# Shaping a nanobody against a plasmid stabilization protein

The starting design is a nanobody that sits against a largely helical face of its target, a plasmid stabilization protein from Cytophagales. All structures and outcomes here come from computational predictions of the interface, not from measurement.

Target sequence: MKIQSHGSFERDLKKLPDAVLDEIEKIYVAIEEAQSLNDLTYSVRKMEGNKKLKAFRLRLGENSDYRIGFYLEGDTVVLSRILNRKDIYKKFPPKK

Starting design: EVQLVESGGGLVQAGGSLRLSCVASGITSGIAKMAWYRQPPGNERDWVATIIVGFEFYADSVKGRFTVSRDNAKNTLYLQMNSLEPEDTATYYCWDNRNKIWGQGTLVTVSS

Backbone model:
């Protein structure tokens, strides 16, 4: 799948510990190689909200406290946020 | 032990181009966050560019002229420098944020 990102994702990345960045790199490669979300071995959940724009949340690892919030637009994954579990529920998807 | 070796520096006329390489050895888990810095003669090291997970960040002075990139299969970080100017003259260093190590540096001299 193709990957794009929002500026918010890039700002979030700058604050993360190296161990978390290593996990994100593995996920980035997995997304690039995948044909669809079903090819991913990570836990992915669809978020409630806007029906026009499908929002999802991915858990970085089996016991990770971190989540990637993203949108799926055709064959393109648009990375929006990378936050801990508590913050991702508050901040993604963004309120109007 | 992780080691960083820069190469590709040299003498170039203003308006020219160079590509720097930084080969990382002894890495077991890949290159998640790496950067280029430069030290002009008699000055401090200045940040040039950072790559995080394939996302690229640049100092304002090099935006649109320099491109950082990475080849994970070769554990190599690149800096493509276009439209070089005399003020780009510096020793360029590769930085690995995980191991907190510098390479030895490669000298770039841009003549008018």

Numbering runs sequentially along each chain, rather than by an antibody scheme. In the binder's CDR2, Ile52, Val53, Phe55 and Phe57 cover a patch that includes target Phe9, Leu13, Lys14, Leu21 and Tyr28. CDR1 rests on target Leu21 and Asp22, CDR3 makes polar contacts with target Asp18 and Asp22, and framework Arg70 and Asn72 reach target Glu25.

Each round makes replacements in the working design, the best binder so far.

## Round 1

Problem: What do I31A in CDR1, F55Y in CDR2 and N97G in CDR3 do together?

Solution: Predicted affinity falls, so the starting design stays. Ile31 only grazes target Glu25, but Phe55 nestles against target Phe9, Leu13 and Tyr28, and Asn97 hydrogen-bonds to target Asp18. Burying a hydroxyl or removing that bond may cost, though the variant cannot be placed reliably.

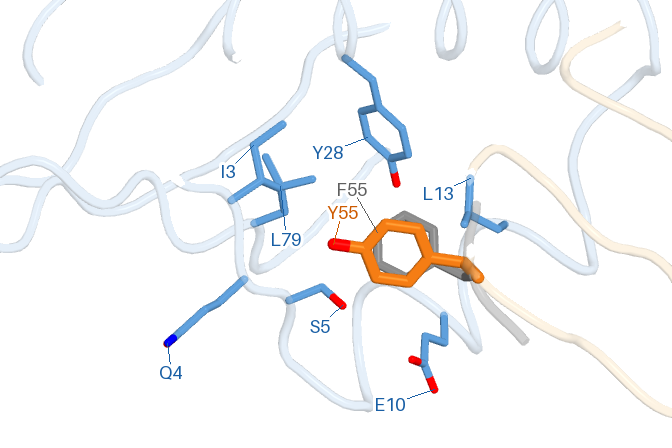
F55Y, with the old side chain gray, the new one orange and target residues, including Leu13 and Tyr28, blue. Here and below, any dashes link polar atoms that lie close in one sampled model; the discussion ignores those that don't recur across predictions.

## Round 2

Problem: How does V53Y in CDR2 fare?

Solution: It ranks lower and is dropped. Val53 fits among target Leu21, Ile24, Glu25 and Tyr28. Tyrosine is plausibly too bulky there, but no dependable structure confirms this.

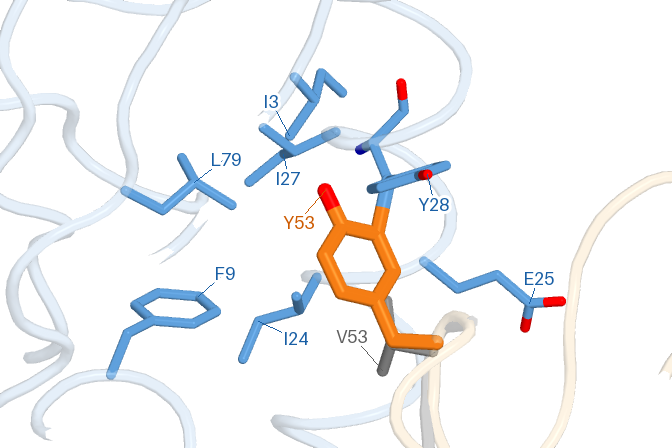
V53Y near target Ile24, Glu25 and Tyr28.

## Round 3

Problem: What follows from I31R, F55R and R98P, one in each CDR?

Solution: Computed binding goes down sharply, and none is kept. Arginine puts charge where Phe55 meets hydrophobic side chains, and proline cannot make Arg98's salt bridge to target Asp22. Both are suspects, but the variant's placement is uncertain and I31R may contribute.

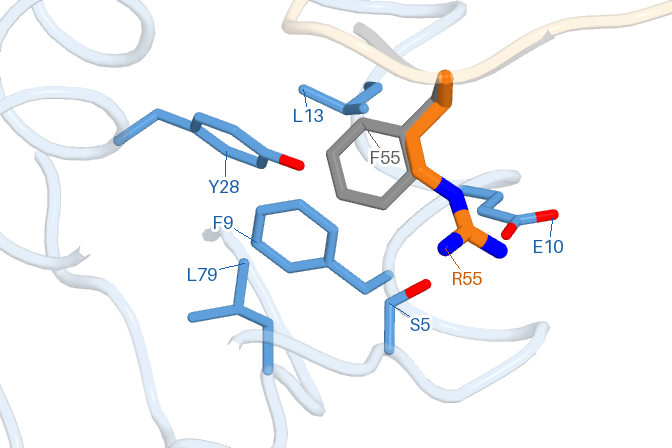
F55R, overlaid on the earlier design's pose, near target Phe9, Leu13 and Tyr28.

## Round 4

Problem: How do A32N in CDR1 and V53I in CDR2 compare with the working design?

Solution: The pair ranks higher and is carried forward. Where Ala32 simply rests against the target, Asn32 hydrogen-bonds to target Asp22. Ile53 adds a carbon while staying against target Leu21, Glu25 and Tyr28. Either could outweigh Asn72's lost bond to target Glu25.

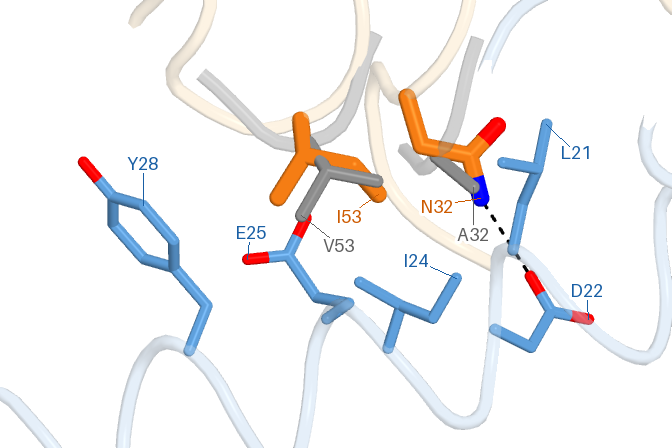
V53I and A32N beside target Leu21, Asp22, Glu25 and Tyr28.

## Round 5

Problem: What happens when I53L moves the side chain's branch outward?

Solution: Predicted affinity falls, so Ile53 remains. Leucine touches target Ile24 and Glu25 but leaves Leu21 and Tyr28. Branching near the backbone, shared by valine and isoleucine, seems to fit better.

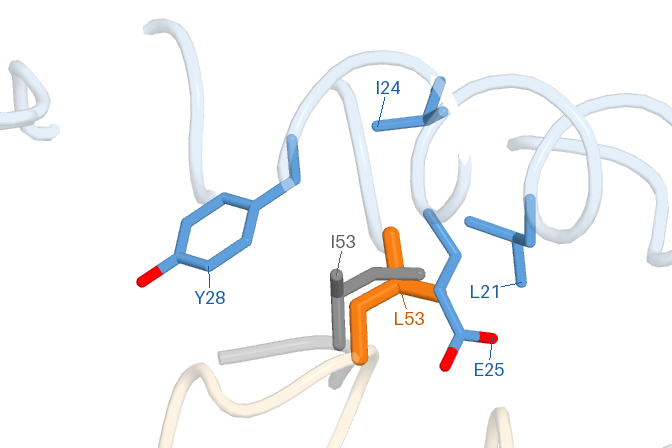
I53L among target Leu21, Ile24, Glu25 and Tyr28.

## Round 6

Problem: What does F55W, a larger ring system in CDR2, do?

Solution: Computed binding goes up, and Trp55 joins the working design. It retains phenylalanine's contacts with target Phe9, Leu13, Tyr28 and Leu79, reaches target Glu10 and hydrogen-bonds to target Ser5. An indole probably suits this hydrophobic patch with a polar rim.

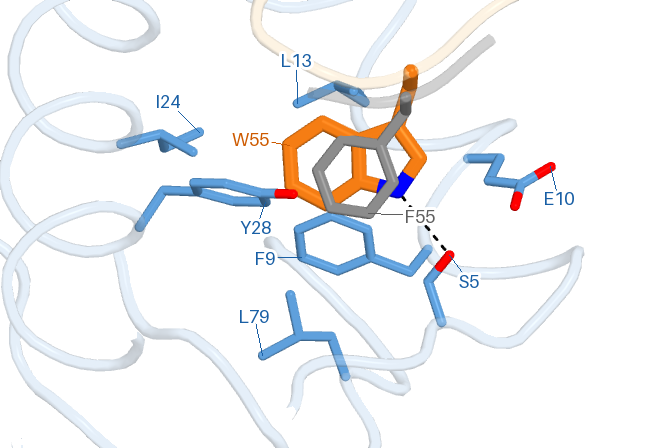
F55W with target Ser5, Phe9, Leu13 and Tyr28.

## Round 7

Problem: How does N32L in CDR1 fare?

Solution: The variant ranks lower, leaving Asn32 in place. Leucine lies against target Asp18, Leu21 and Asp22 but forfeits asparagine's hydrogen bond to Asp22. Nonpolar contact with acidic residues is apparently poor compensation.

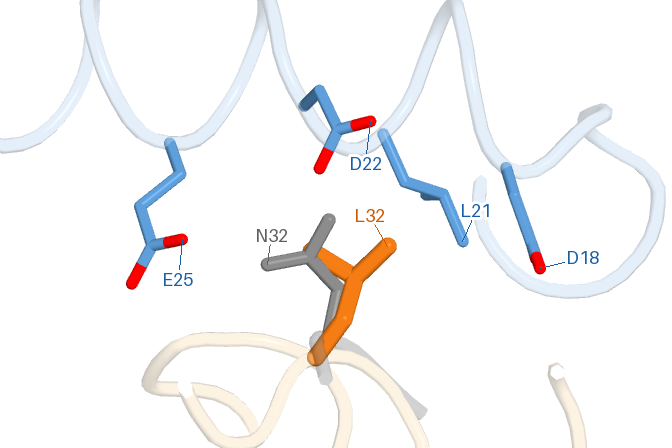
N32L beside target Asp18, Leu21 and Asp22.

## Round 8

Problem: What is the effect of G54V in CDR2?

Solution: Predicted affinity rises, and Val54 is kept. Glycine makes no consistent contact, whereas valine leans on target Tyr28, probably burying more of its ring.

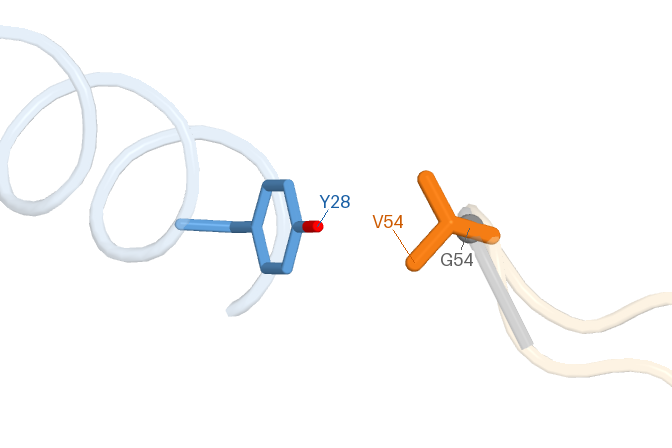
G54V next to target Tyr28.

## Round 9

Problem: What comes of I52L, an exchange of isomers in CDR2?

Solution: It ranks far lower and is discarded. Ile52 touches target Leu13, Lys14 and Leu21, while leucine loses Lys14. With size unchanged, shape is the likely cause.

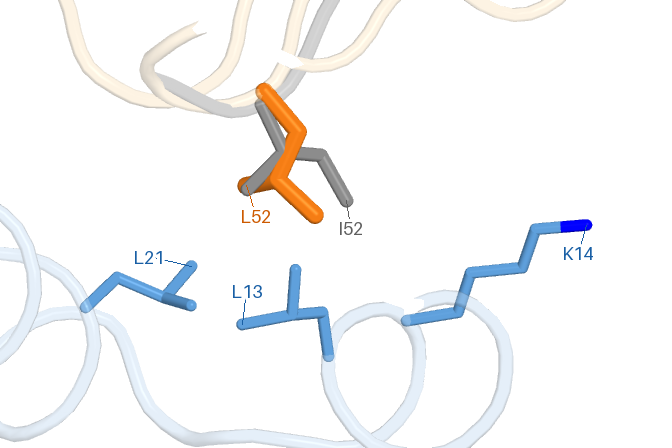
I52L against target Leu13, Lys14 and Leu21.

## Round 10

Problem: What do N32P in CDR1 and E56P in CDR2 do together?

Solution: Computed binding holds about level, and the working design stands. Pro32 touches target Asp18 and Leu21 but gives up the bond to Asp22. New hydrogen bonds, from Asn72 to target Glu25 and from Arg98's backbone to target Asp18, may compensate. Position 56 has no lasting contact either way.

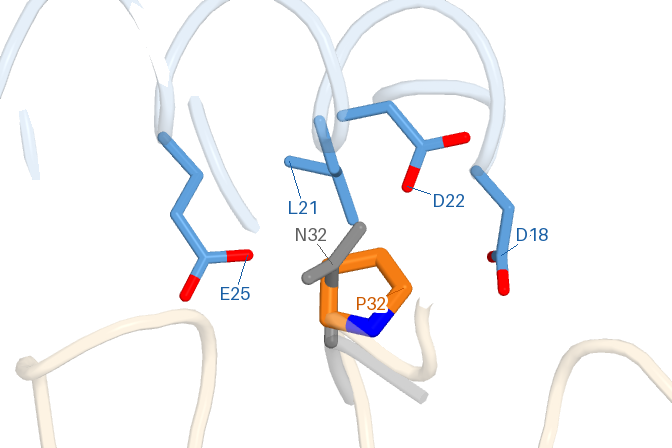
N32P near target Asp18, Leu21 and Asp22.

## Round 11

Problem: How does N32Q in CDR1 fare with I53H in CDR2?

Solution: Predicted affinity falls steeply, so neither is kept. The longer Gln32 hydrogen-bonds to target Glu25 instead of Asp22, and His53 trades target Ile24 for Tyr28. Ile52 also loses target Lys14, and Trp55 its packing against target Ser5. Either replacement may be unsettling CDR2.

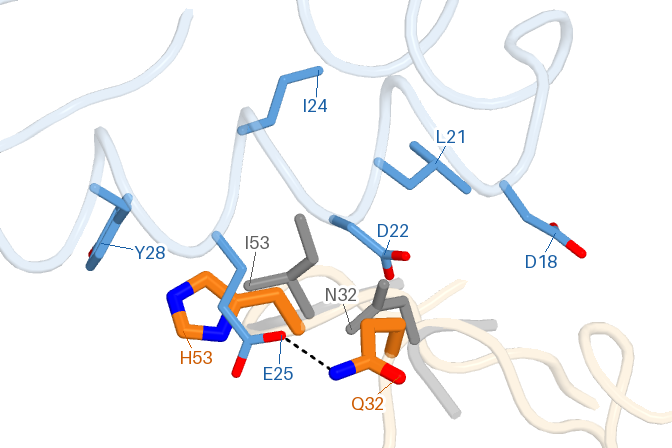
N32Q and I53H with target Asp22, Ile24, Glu25 and Tyr28.

## Round 12

Problem: What happens when I52V shortens this CDR2 side chain?

Solution: Computed binding goes down, and Ile52 stays. Valine retains target Leu21 but loses Leu13 and Lys14, suggesting that this position needs isoleucine's reach as well as its branching.

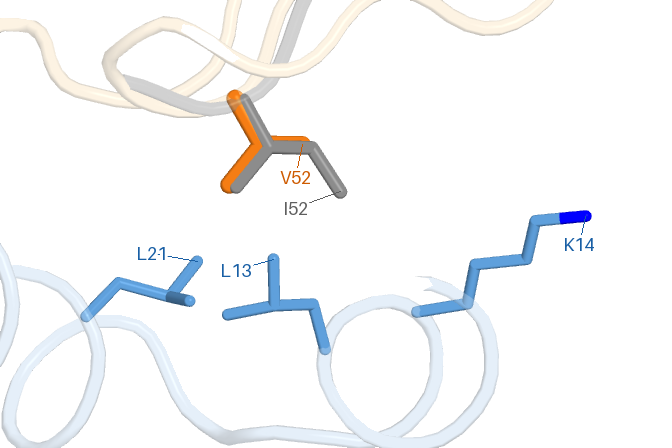
I52V beside target Leu13, Lys14 and Leu21.

## Round 13

Problem: What does G30S in CDR1 do?

Solution: It ranks about the same and is not adopted. Unlike glycine, serine hydrogen-bonds to target Glu25. Perhaps that bond merely replaces one made with water.

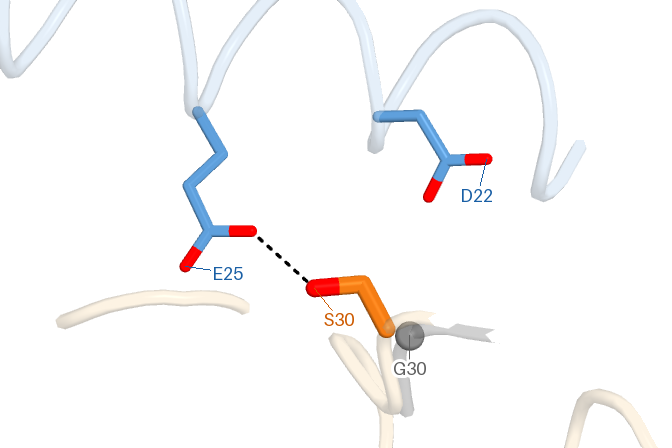
G30S near target Asp22 and Glu25.

## Round 14

Problem: How does F57L in CDR2 fare?

Solution: Predicted affinity falls, so Phe57 remains. Both side chains touch target Glu10 and Lys14, but the ring probably covers their carbon stems better. Framework Arg70 also loses its salt bridge to target Glu25.

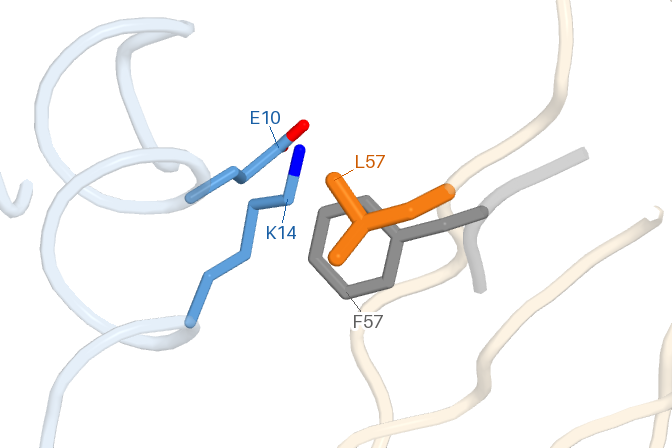
F57L against target Glu10 and Lys14.

## Round 15

Problem: What follows from G30S and I31T in CDR1 with R98K in CDR3?

Solution: Computed binding goes up, and all three are kept. Lys98 preserves arginine's salt bridge to target Asp22, and its backbone gains a hydrogen bond to target Asp18. Ser30 and Thr31 only brush the target. Asn32 shifts its packing from target Leu21 to Glu25, while Arg70 loses its salt bridge. No single replacement can be credited.

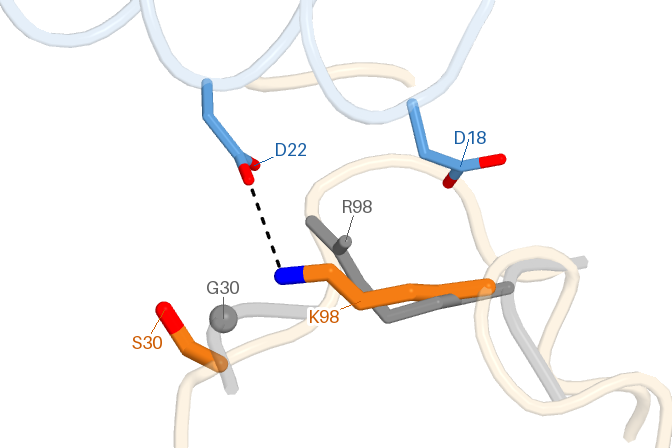
R98K and G30S near target Asp18 and Asp22.

## Round 16

Problem: What do N32S, F57L and N97M, one in each CDR, do together?

Solution: The variant ranks far lower and is set aside. Ser32 bonds to target Glu25 instead of Asp22, Leu57 loses target Glu10, and Met97 lacks asparagine's bond to target Asp18. Lys33 and Ile52 also let go of target Lys14. F57L already ranks lower alone, and the lost polar contacts may deepen the drop.

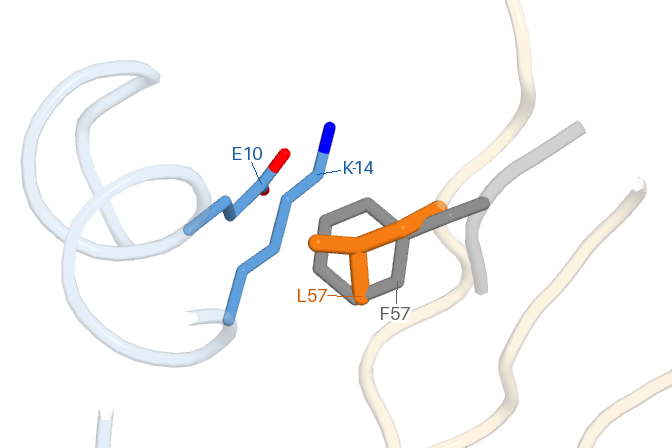
F57L with target Glu10 and Lys14.

## What this target wants

The best design is that of round 15, carrying G30S, I31T, A32N, V53I, G54V, F55W and R98K. It ranks far higher than the start, and its interface is predicted with confidence.

Final design: EVQLVESGGGLVQAGGSLRLSCVASGITSSTNKMAWYRQPPGNERDWVATIIIVWEFYADSVKGRFTVSRDNAKNTLYLQMNSLEPEDTATYYCWDNKNKIWGQGTLVTVSS

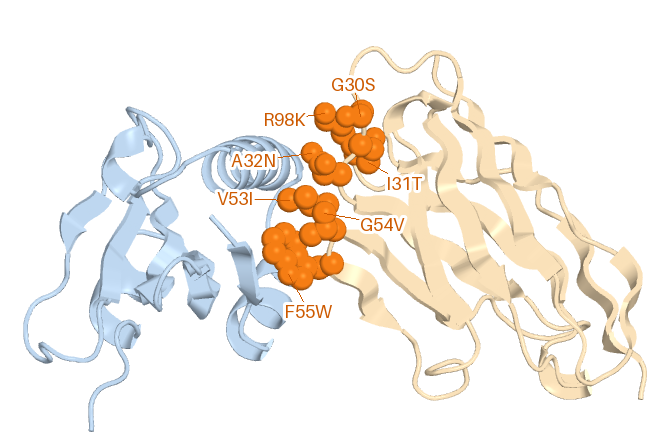
The final complex, with the target pale blue, the binder pale orange and side chains that differ from the start as orange spheres.

The predictions favor a closely fitted hydrophobic CDR2. Isoleucine suits position 52, against target Leu13, Lys14 and Leu21, and a β-branched side chain suits 53, against target Ile24 and Glu25. Valine at 54 covers target Tyr28, tryptophan at 55 spans the hydrophobic patch to target Ser5, and phenylalanine at 57 lies over target Glu10 and Lys14.

At the acidic edge, they favor polar partners: Asn32 and a positive residue at 98 for target Asp22, and Asn97 for target Asp18. The evidence for 97 and 98 comes only from combined replacements.

They disfavor leucine at 32, 52, 53 or 57, valine at 52, rings at 53 and, less certainly, charge at 55. An extra hydrogen bond at the periphery need not raise predicted affinity.